# A minibinder for DNA ligase A

An arginine stands out on the target, a long, positively charged side chain on a helix beside a small loop containing glycine and threonine. The target is DNA ligase A from Faecalibacterium hattorii, possibly just one domain of it, and the binder has three helices and 67 residues. All structures and outcomes described here are computational predictions, not experimental measurements.

Target sequence: MGAVTAQFILDWLASPQSQDLLQKLRRAGVNTTCTEEAVDDRFVGKTFVLTGTLTRFDRKSAEEMIQARGGKASNSVSKKTAYVVAGDAAGSKLQKAQELGIPVLTEDEFAALLE

Starting binder: SPNFDLGYYYNKYMEYLPKIKYVAKKDPKKALAIVDKIKAVDVNSEGDLDLLFDDISDIVDLVFENQ

Predicted starting complex, target first:
Amino acid sequence: MGAVTAQFILDWLASPQSQDLLQKLRRAGVNTTCTEEAVDDRFVGKTFVLTGTLTRFDRKSAEEMIQARGGKASNSVSKKTAYVVAGDAAGSKLQKAQELGIPVLTEDEFAALLE
Amino acid sequence: SPNFDLGYYYNKYMEYLPKIKYVAKKDPKKALAIVDKIKAVDVNSEGDLDLLFDDISDIVDLVFENQ
Repeated sequence: MGAVTAQFILDWLASPQSQDLLQKLRRAGVNTTCTEEAVDDRFVGKTFVLTGTLTRFDRKSAEEMIQARGGKASNSVSKKTAYVVAGDAAGSKLQKAQELGIPVLTEDEFAALLE
Repeated sequence: SPNFDLGYYYNKYMEYLPKIKYVAKKDPKKALAIVDKIKAVDVNSEGDLDLLFDDISDIVDLVFENQ
């Protein structure tokens, strides 16, 4: 690859190729939100990070279950993160959790918290 | 296997798009890495989409934390 510039990247993001990806994602943009009824308050003040490939849950459903119990889902691990839920092939977010001493849960351990 | 909601990933992409543009200006090589991952993703694979956005968010966070 030759020299990479900001303009090269910005041009690609505006290109037909990148717009084709957006079109594929938008075609299935049906609103499938569950009823937003609170279940309880067990996760109030707790932020979760989901990472890797979840097989027992999908990410949207896991986030909804967290939110229904007063919790929050975030894309970034920080010192304020309460739990990281790691599926298959979890990578650098799992490593960051370990470095910061953030508890890491398997999907089964996460499911146990939902019971 | 349940169907997954591509709209969830559309919303994530729209959230990250301005941040990717910022990364492009600050660190074009890291932005290229994001572009290469986007080009390679299989939108029919929920696992691929999950890992894509893990990678995007990690790269974005790294650049924002170092600014």

The binder's first two helices cover a hydrophobic patch that includes target I9, W12, L22 and L25. Its third helix faces a polar surface around that arginine, target R59, and target K93. Each candidate makes replacements in the working design, the best binder so far, and is compared with it.

## K to T at position 21, D to E at 36, D to F at 58

Binder K21 rests on target L10, and binder D36 has no lasting contact. Binder D58 hydrogen-bonds to target S92 and forms a salt bridge with target K93.

The candidate ranks better and becomes the working design. T21 still touches target L10, E36 stays free, and F58 lies against target S92, while binder D54 takes up a salt bridge to target K93. This comparison cannot single out one replacement.

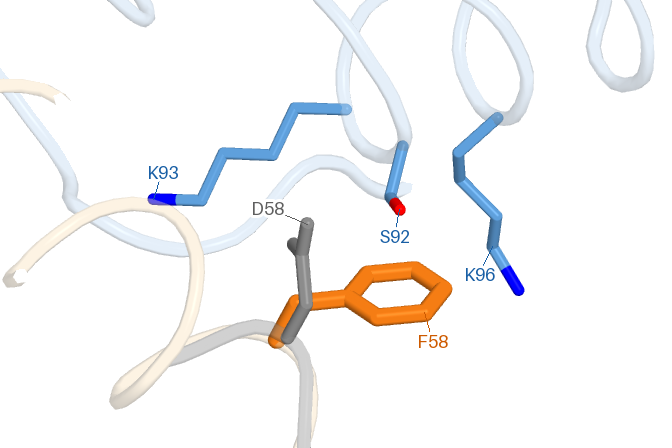
D to F at position 58 near target S92, K93 and K96, with the old side chain gray, the new one orange and target residues blue. These views use one predicted model apiece and draw its polar contacts as dashes; the text counts only contacts that most of the models share.

## F to D at position 58

This reverses one replacement, removing the ring from target S92. The rank is about the same, so F58 stays. Aspartate recovers its bonds to target S92 and K93, while binder D54 loses its salt bridge to that lysine. The earlier gain therefore probably comes from T21, E36 or both.

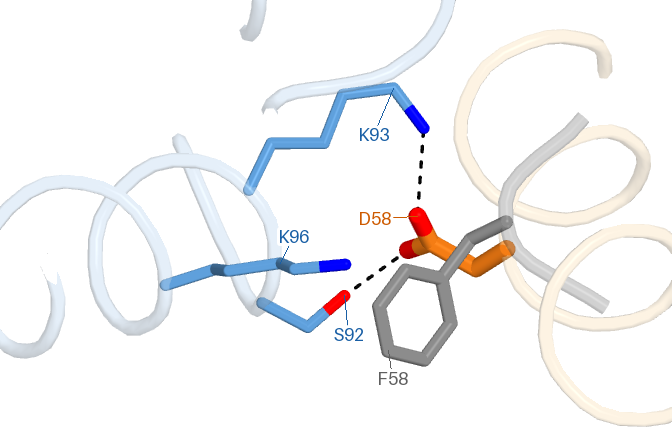
F to D at position 58, beside target S92, K93 and K96.

## I to Y at position 20, L to H at 32, V to I at 41

Binder I20 contacts target L13, binder L32 contacts target V4 and I9, and binder V41 grazes target L21. The candidate ranks far worse, and no reliable complex emerges. Bulkier or more polar groups may fit the hydrophobic patch badly, though their effects are not separated.

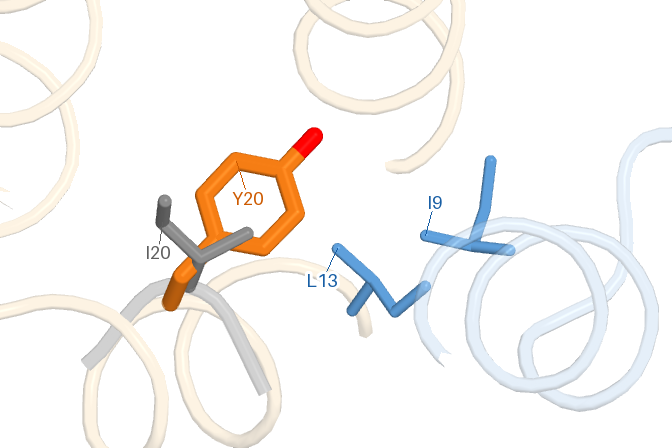
I to Y at position 20, overlaid on the earlier pose near target I9 and L13.

## Y to L at position 16, V to T at 35, D to N at 61

Binder Y16 and D61 hydrogen-bond to target N75 and S76 respectively, and binder V35 sits against target I9 and W12. These replacements are predicted to be severely damaging, leaving the binder's placement uncertain. Leucine lacks tyrosine's hydroxyl, threonine brings one into nonpolar surroundings, and asparagine drops a charge; any could contribute.

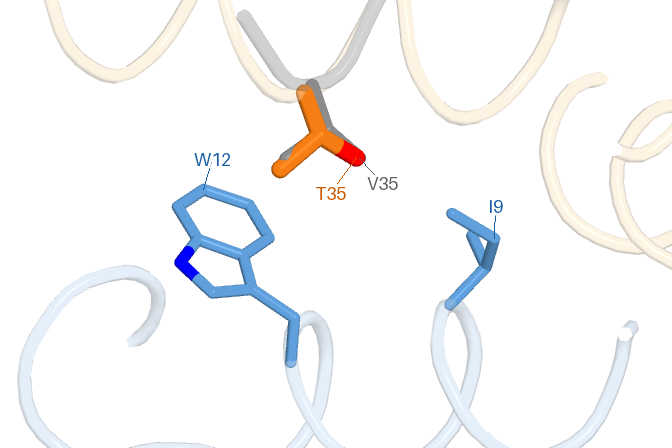
V to T at position 35, superimposed on the earlier pose with target I9 and W12.

## L to Q at position 32

Binder L32 nestles against target V4 and I9. With glutamine, the design is a poorer predicted binder. Q32 reaches V4 but no longer I9, suggesting that an amide is a weak substitute for leucine's hydrocarbon branch.

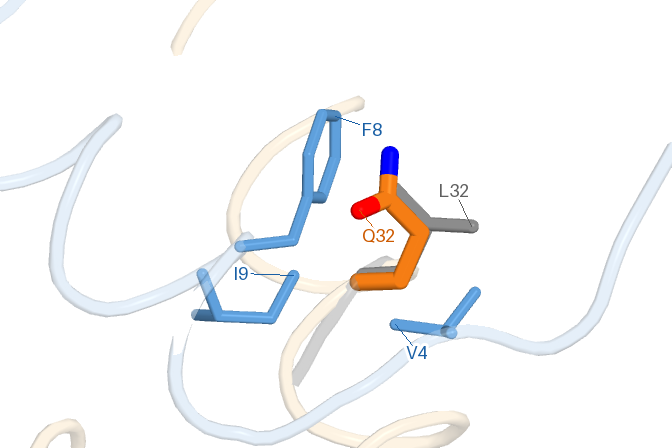
L to Q at position 32, with target V4, F8 and I9.

## D to P at position 50

Binder D50 lies against target R59, forming a salt bridge and a backbone hydrogen bond. The candidate ranks lower. P50 only brushes target G52 and R59, and new contacts elsewhere, including a salt bridge from binder K12 to target E63, do not make up the difference. Losing the acid beside the arginine is a likely cause, and proline may also strain the helix.

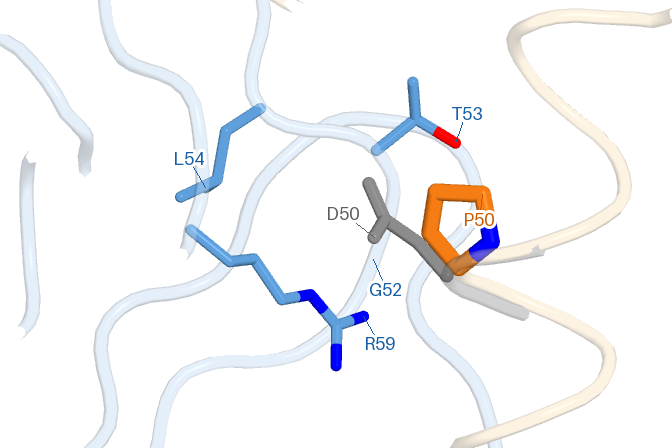
D to P at position 50, near target G52, T53 and R59.

## D to L at position 50

The same binder aspartate, partner to target R59, now becomes leucine. The calculation strongly disfavors this and cannot place the binder with confidence. Leucine suits helices, so helix strain cannot readily explain both results. What leucine and proline both lack is a small, negatively charged side chain to set beside the arginine.

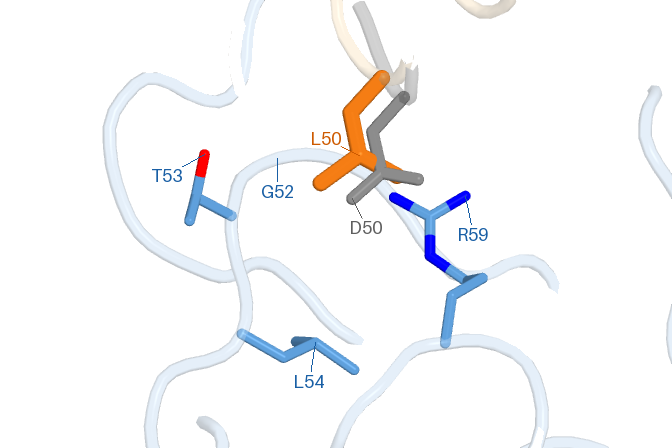
D to L at position 50, near target G52, T53 and R59.

## Y to L at position 8

Binder Y8 lies across target R59, K60 and E63, and hydrogen-bonds to E63. Leucine ranks far lower, with no dependable binding arrangement. Tyrosine probably suits this spot because its flat ring covers the hydrocarbon stems of charged side chains while its hydroxyl can bond to the acid.

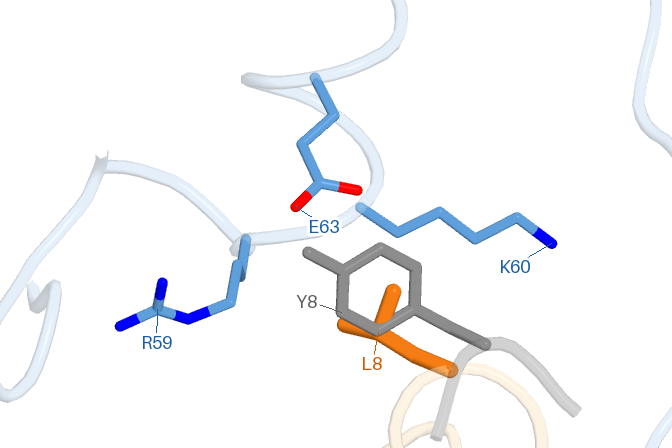
Y to L at position 8, facing target R59, K60 and E63.

## P to L at position 28, I to V at 38, E to L at 46

Binder P28 touches target V4 and T5, binder I38 touches target W12 and L21, and binder E46 sits near the like-charged target D58. The combination ranks much worse and yields no trustworthy pose. Losing proline could alter the start of the second helix, and valine could leave a gap, but neither is tested alone.

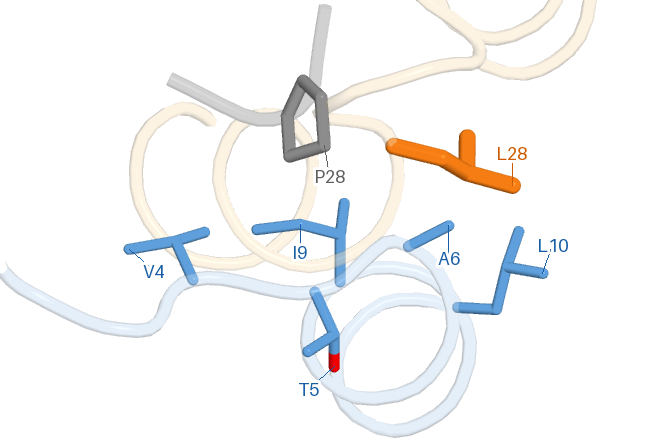
P to L at position 28, laid onto the earlier pose near target V4, T5 and I9.

## L to E at position 6, Y to M at 13, E to D at 46

Binder L6 meets target A28, binder Y13 covers target L21, L22 and L25, and binder E46 neighbors target D58. The result is a much poorer predicted binder whose position is unresolved. Putting a charge against alanine or taking the ring off the leucines could each be costly.

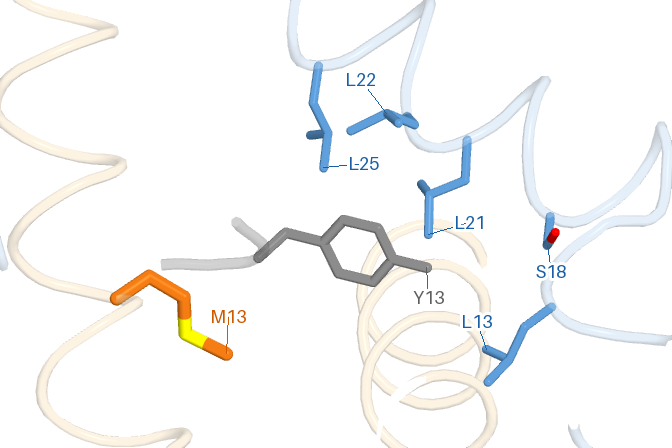
Y to M at position 13, overlaid on the earlier pose among target L21, L22 and L25.

## E to N at position 15, D to Q at 50, F to H at 58

Binder E15 skims target N75, binder D50 pairs with target R59, and binder F58 rests on target S92. This set is heavily disfavored by the calculation, which finds no convincing complex. That fits a preference for aspartate at 50, although the other replacements may share responsibility.

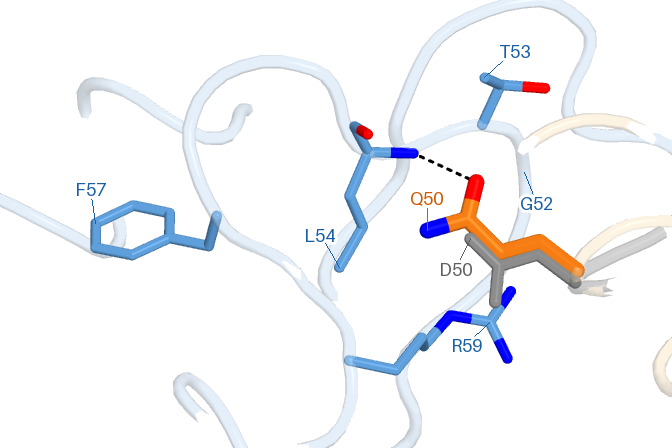
D to Q at position 50, with target G52, T53 and R59.

## F to T at position 58

Binder F58 presents its ring to target S92. Threonine ranks worse. It hydrogen-bonds to that serine, while binder D50 loses its backbone bond to target R59. Since aspartate matches phenylalanine here, the position may need either a broad surface or a negative charge, and threonine has neither.

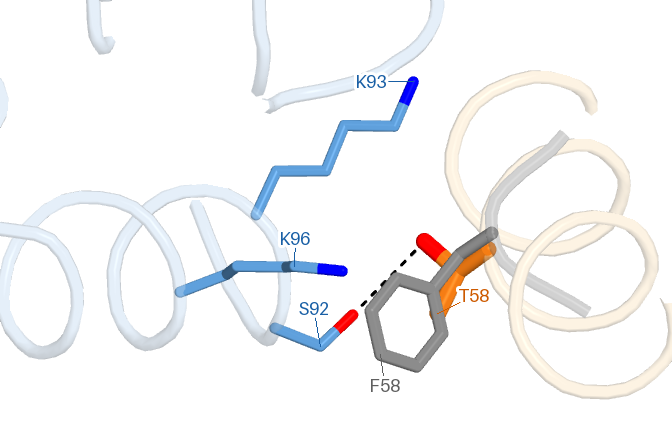
F to T at position 58, beside target S92, K93 and K96.

## Y to F at position 16, S to D at 57, F to L at 58

Binder Y16 and S57 hydrogen-bond to target N75 and K93 respectively, and binder F58 contacts target S92. The candidate ranks far lower and has no well-defined pose. Removing the tyrosine hydroxyl or crowding another acid beside binder D54 might be responsible, but the cause remains open.

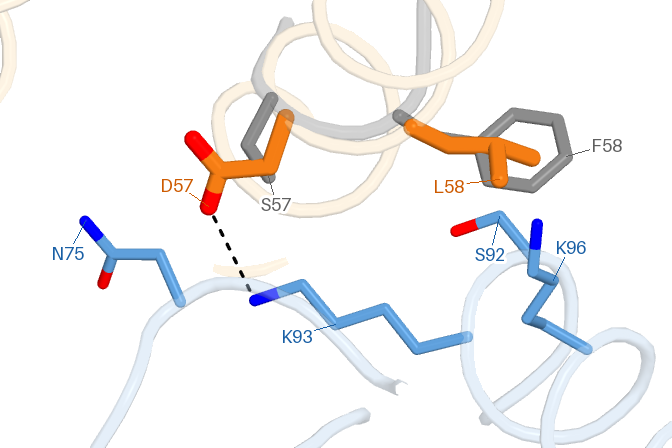
S to D at position 57 and F to L at 58, near target N75, S92, K93 and K96.

## E to S at position 46

Binder E46 holds a negative charge close to target D58. Serine is predicted to be advantageous and joins the working design. S46 makes no persistent contact, so relief of repulsion is the likely benefit. Binder K12 also ceases to lie near the like-charged target R59, and binder D50 gives up its backbone bond to that arginine.

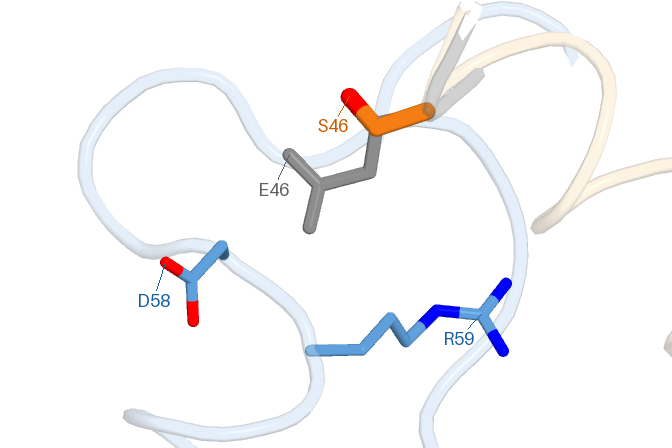
E to S at position 46, with target D58 and R59.

## Y to Q at position 13, D to S at 54, F to Q at 58

Binder Y13 covers target L21, L22 and L25, and binder F58 now contacts target S92, K93 and K96. Binder D54 hydrogen-bonds to target T51 and the G52 backbone, and forms salt bridges with target R59 and K93.

The predicted damage is large, and the calculation settles on no clear complex. Hydrophobic cover and a polar network are disturbed together, so their importance cannot be weighed separately.

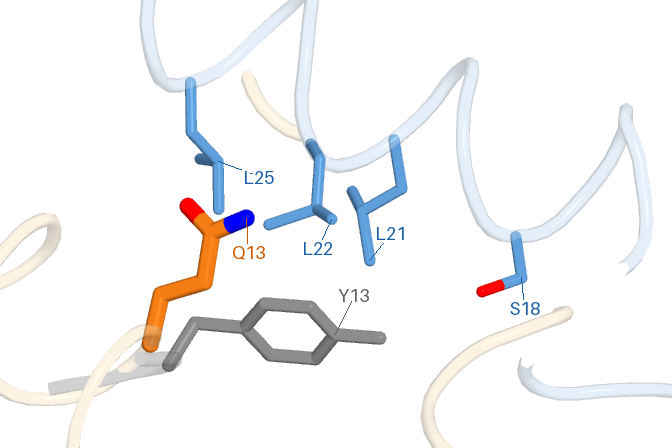
Y to Q at position 13, superimposed on the earlier pose near target L21, L22 and L25.

## D to S at position 48

Binder D48 has no regular partner on the target. The candidate ranks lower. S48 has none either, yet binder L32 and V35 both lose contact with target I9. Local contacts do not explain this; a shift in the binder's helices is possible.

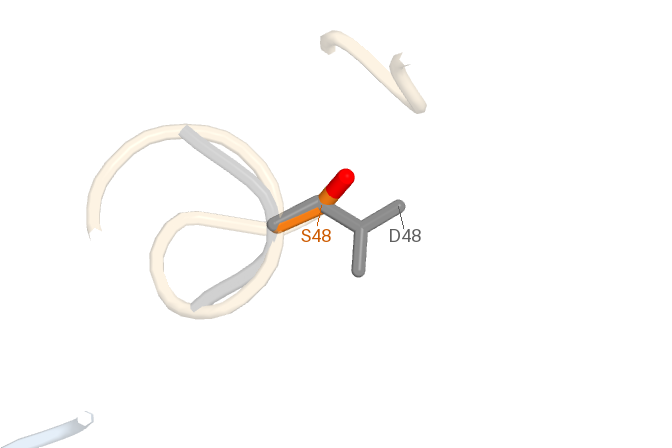
D to S at position 48, with no target residue near enough to draw.

## G to A at position 47, D to S at 48, L to D at 62

Binder G47 lightly touches target T53, while binder D48 and L62 make no sustained target contact. The candidate is favored by the calculation and becomes the working design. A47 now sits against target T53, while S48 and D62 remain unengaged. Alanine's methyl group may fill a gap and steady the helix, but D62 could contribute too. S48 is carried along despite ranking lower alone.

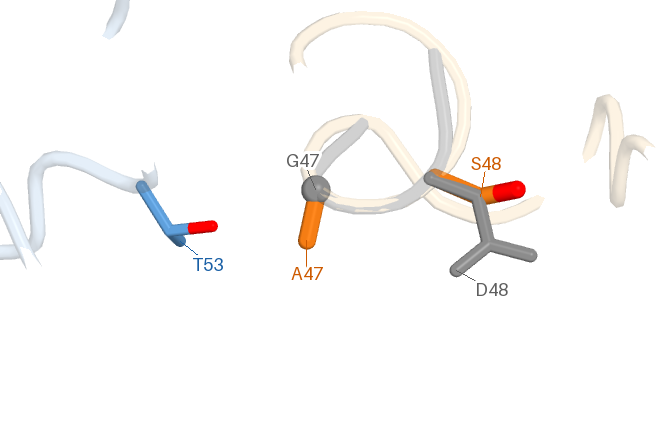
G to A at position 47 and D to S at 48, near target T53.

## L to Q at position 49

Binder L49 only just reaches target L25. Glutamine ranks far worse. Q49 has no stable target contact, and the interface shifts: binder Y13, A24 and P28 lose target L22, I9 and V4 respectively, though small contacts appear elsewhere. The leucine may support the binder's own core, holding its interface residues in place.

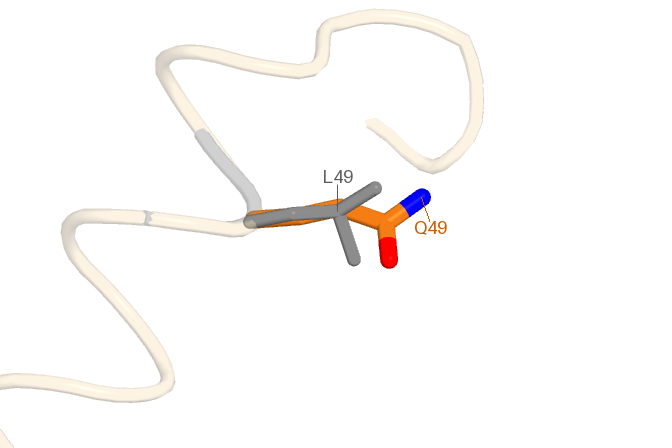
L to Q at position 49, with the old binder laid onto the new pose and no target residue close enough to show.

## Y to A at position 10, A to L at 24, F to I at 58

Binder Y10 spans target L22, L25 and R26, binder A24 touches target I9, and binder F58 meets target S92 and K96. The candidate is a far poorer predicted binder. A10 loses target L22, L24 spreads over target A6, I9 and L10, and I58 contacts target S92 and K93. Binder Y16 also loses its hydrogen bond to target N75. Removing a ring and adding bulk may displace the first helix, though no replacement is isolated.

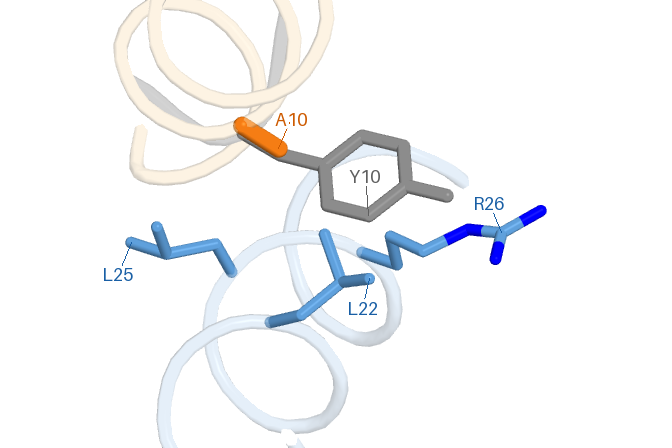
Y to A at position 10, facing target L22, L25 and R26.

## The final design

The best design overall carries T21, E36, S46, A47, S48, F58 and D62. It ranks far better than the start, with a confidently predicted interface.

Final binder: SPNFDLGYYYNKYMEYLPKITYVAKKDPKKALAIVEKIKAVDVNSSASLDLLFDDISFIVDDVFENQ

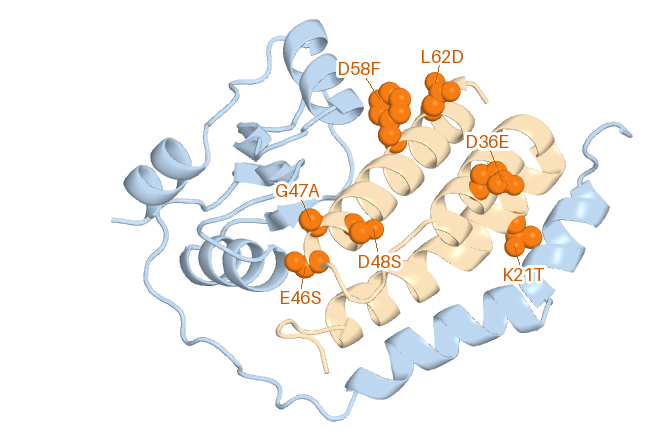
The whole final complex, with the target pale blue, the binder pale orange and side chains that differ from the start as orange spheres.

## What this target wants from a binder

Around target R59, the predictions favor tyrosine at binder position 8 and aspartate at 50, although the final model shows D50 only lying against the arginine. Binder D54 supplies the salt bridges to target R59 and K93, and binder Y16 bonds to target N75; their value is less certain because they are only replaced in groups. At binder position 58, phenylalanine and aspartate rank alike, above threonine.

On the hydrophobic patch, the predictions favor leucine over glutamine at binder position 32, and likewise at the supporting position 49. Grouped replacements tentatively support keeping the binder's aromatic Y10 and Y13, and its nonpolar I20, A24, V35 and I38.

Near target D58 and T53, the calculation prefers small, neutral binder residues: serine at 46 and, less certainly, alanine at 47. It argues against placing an acid beside target D58, removing the aspartate beside target R59, or making hydrophobic positions polar, even where they scarcely reach the target.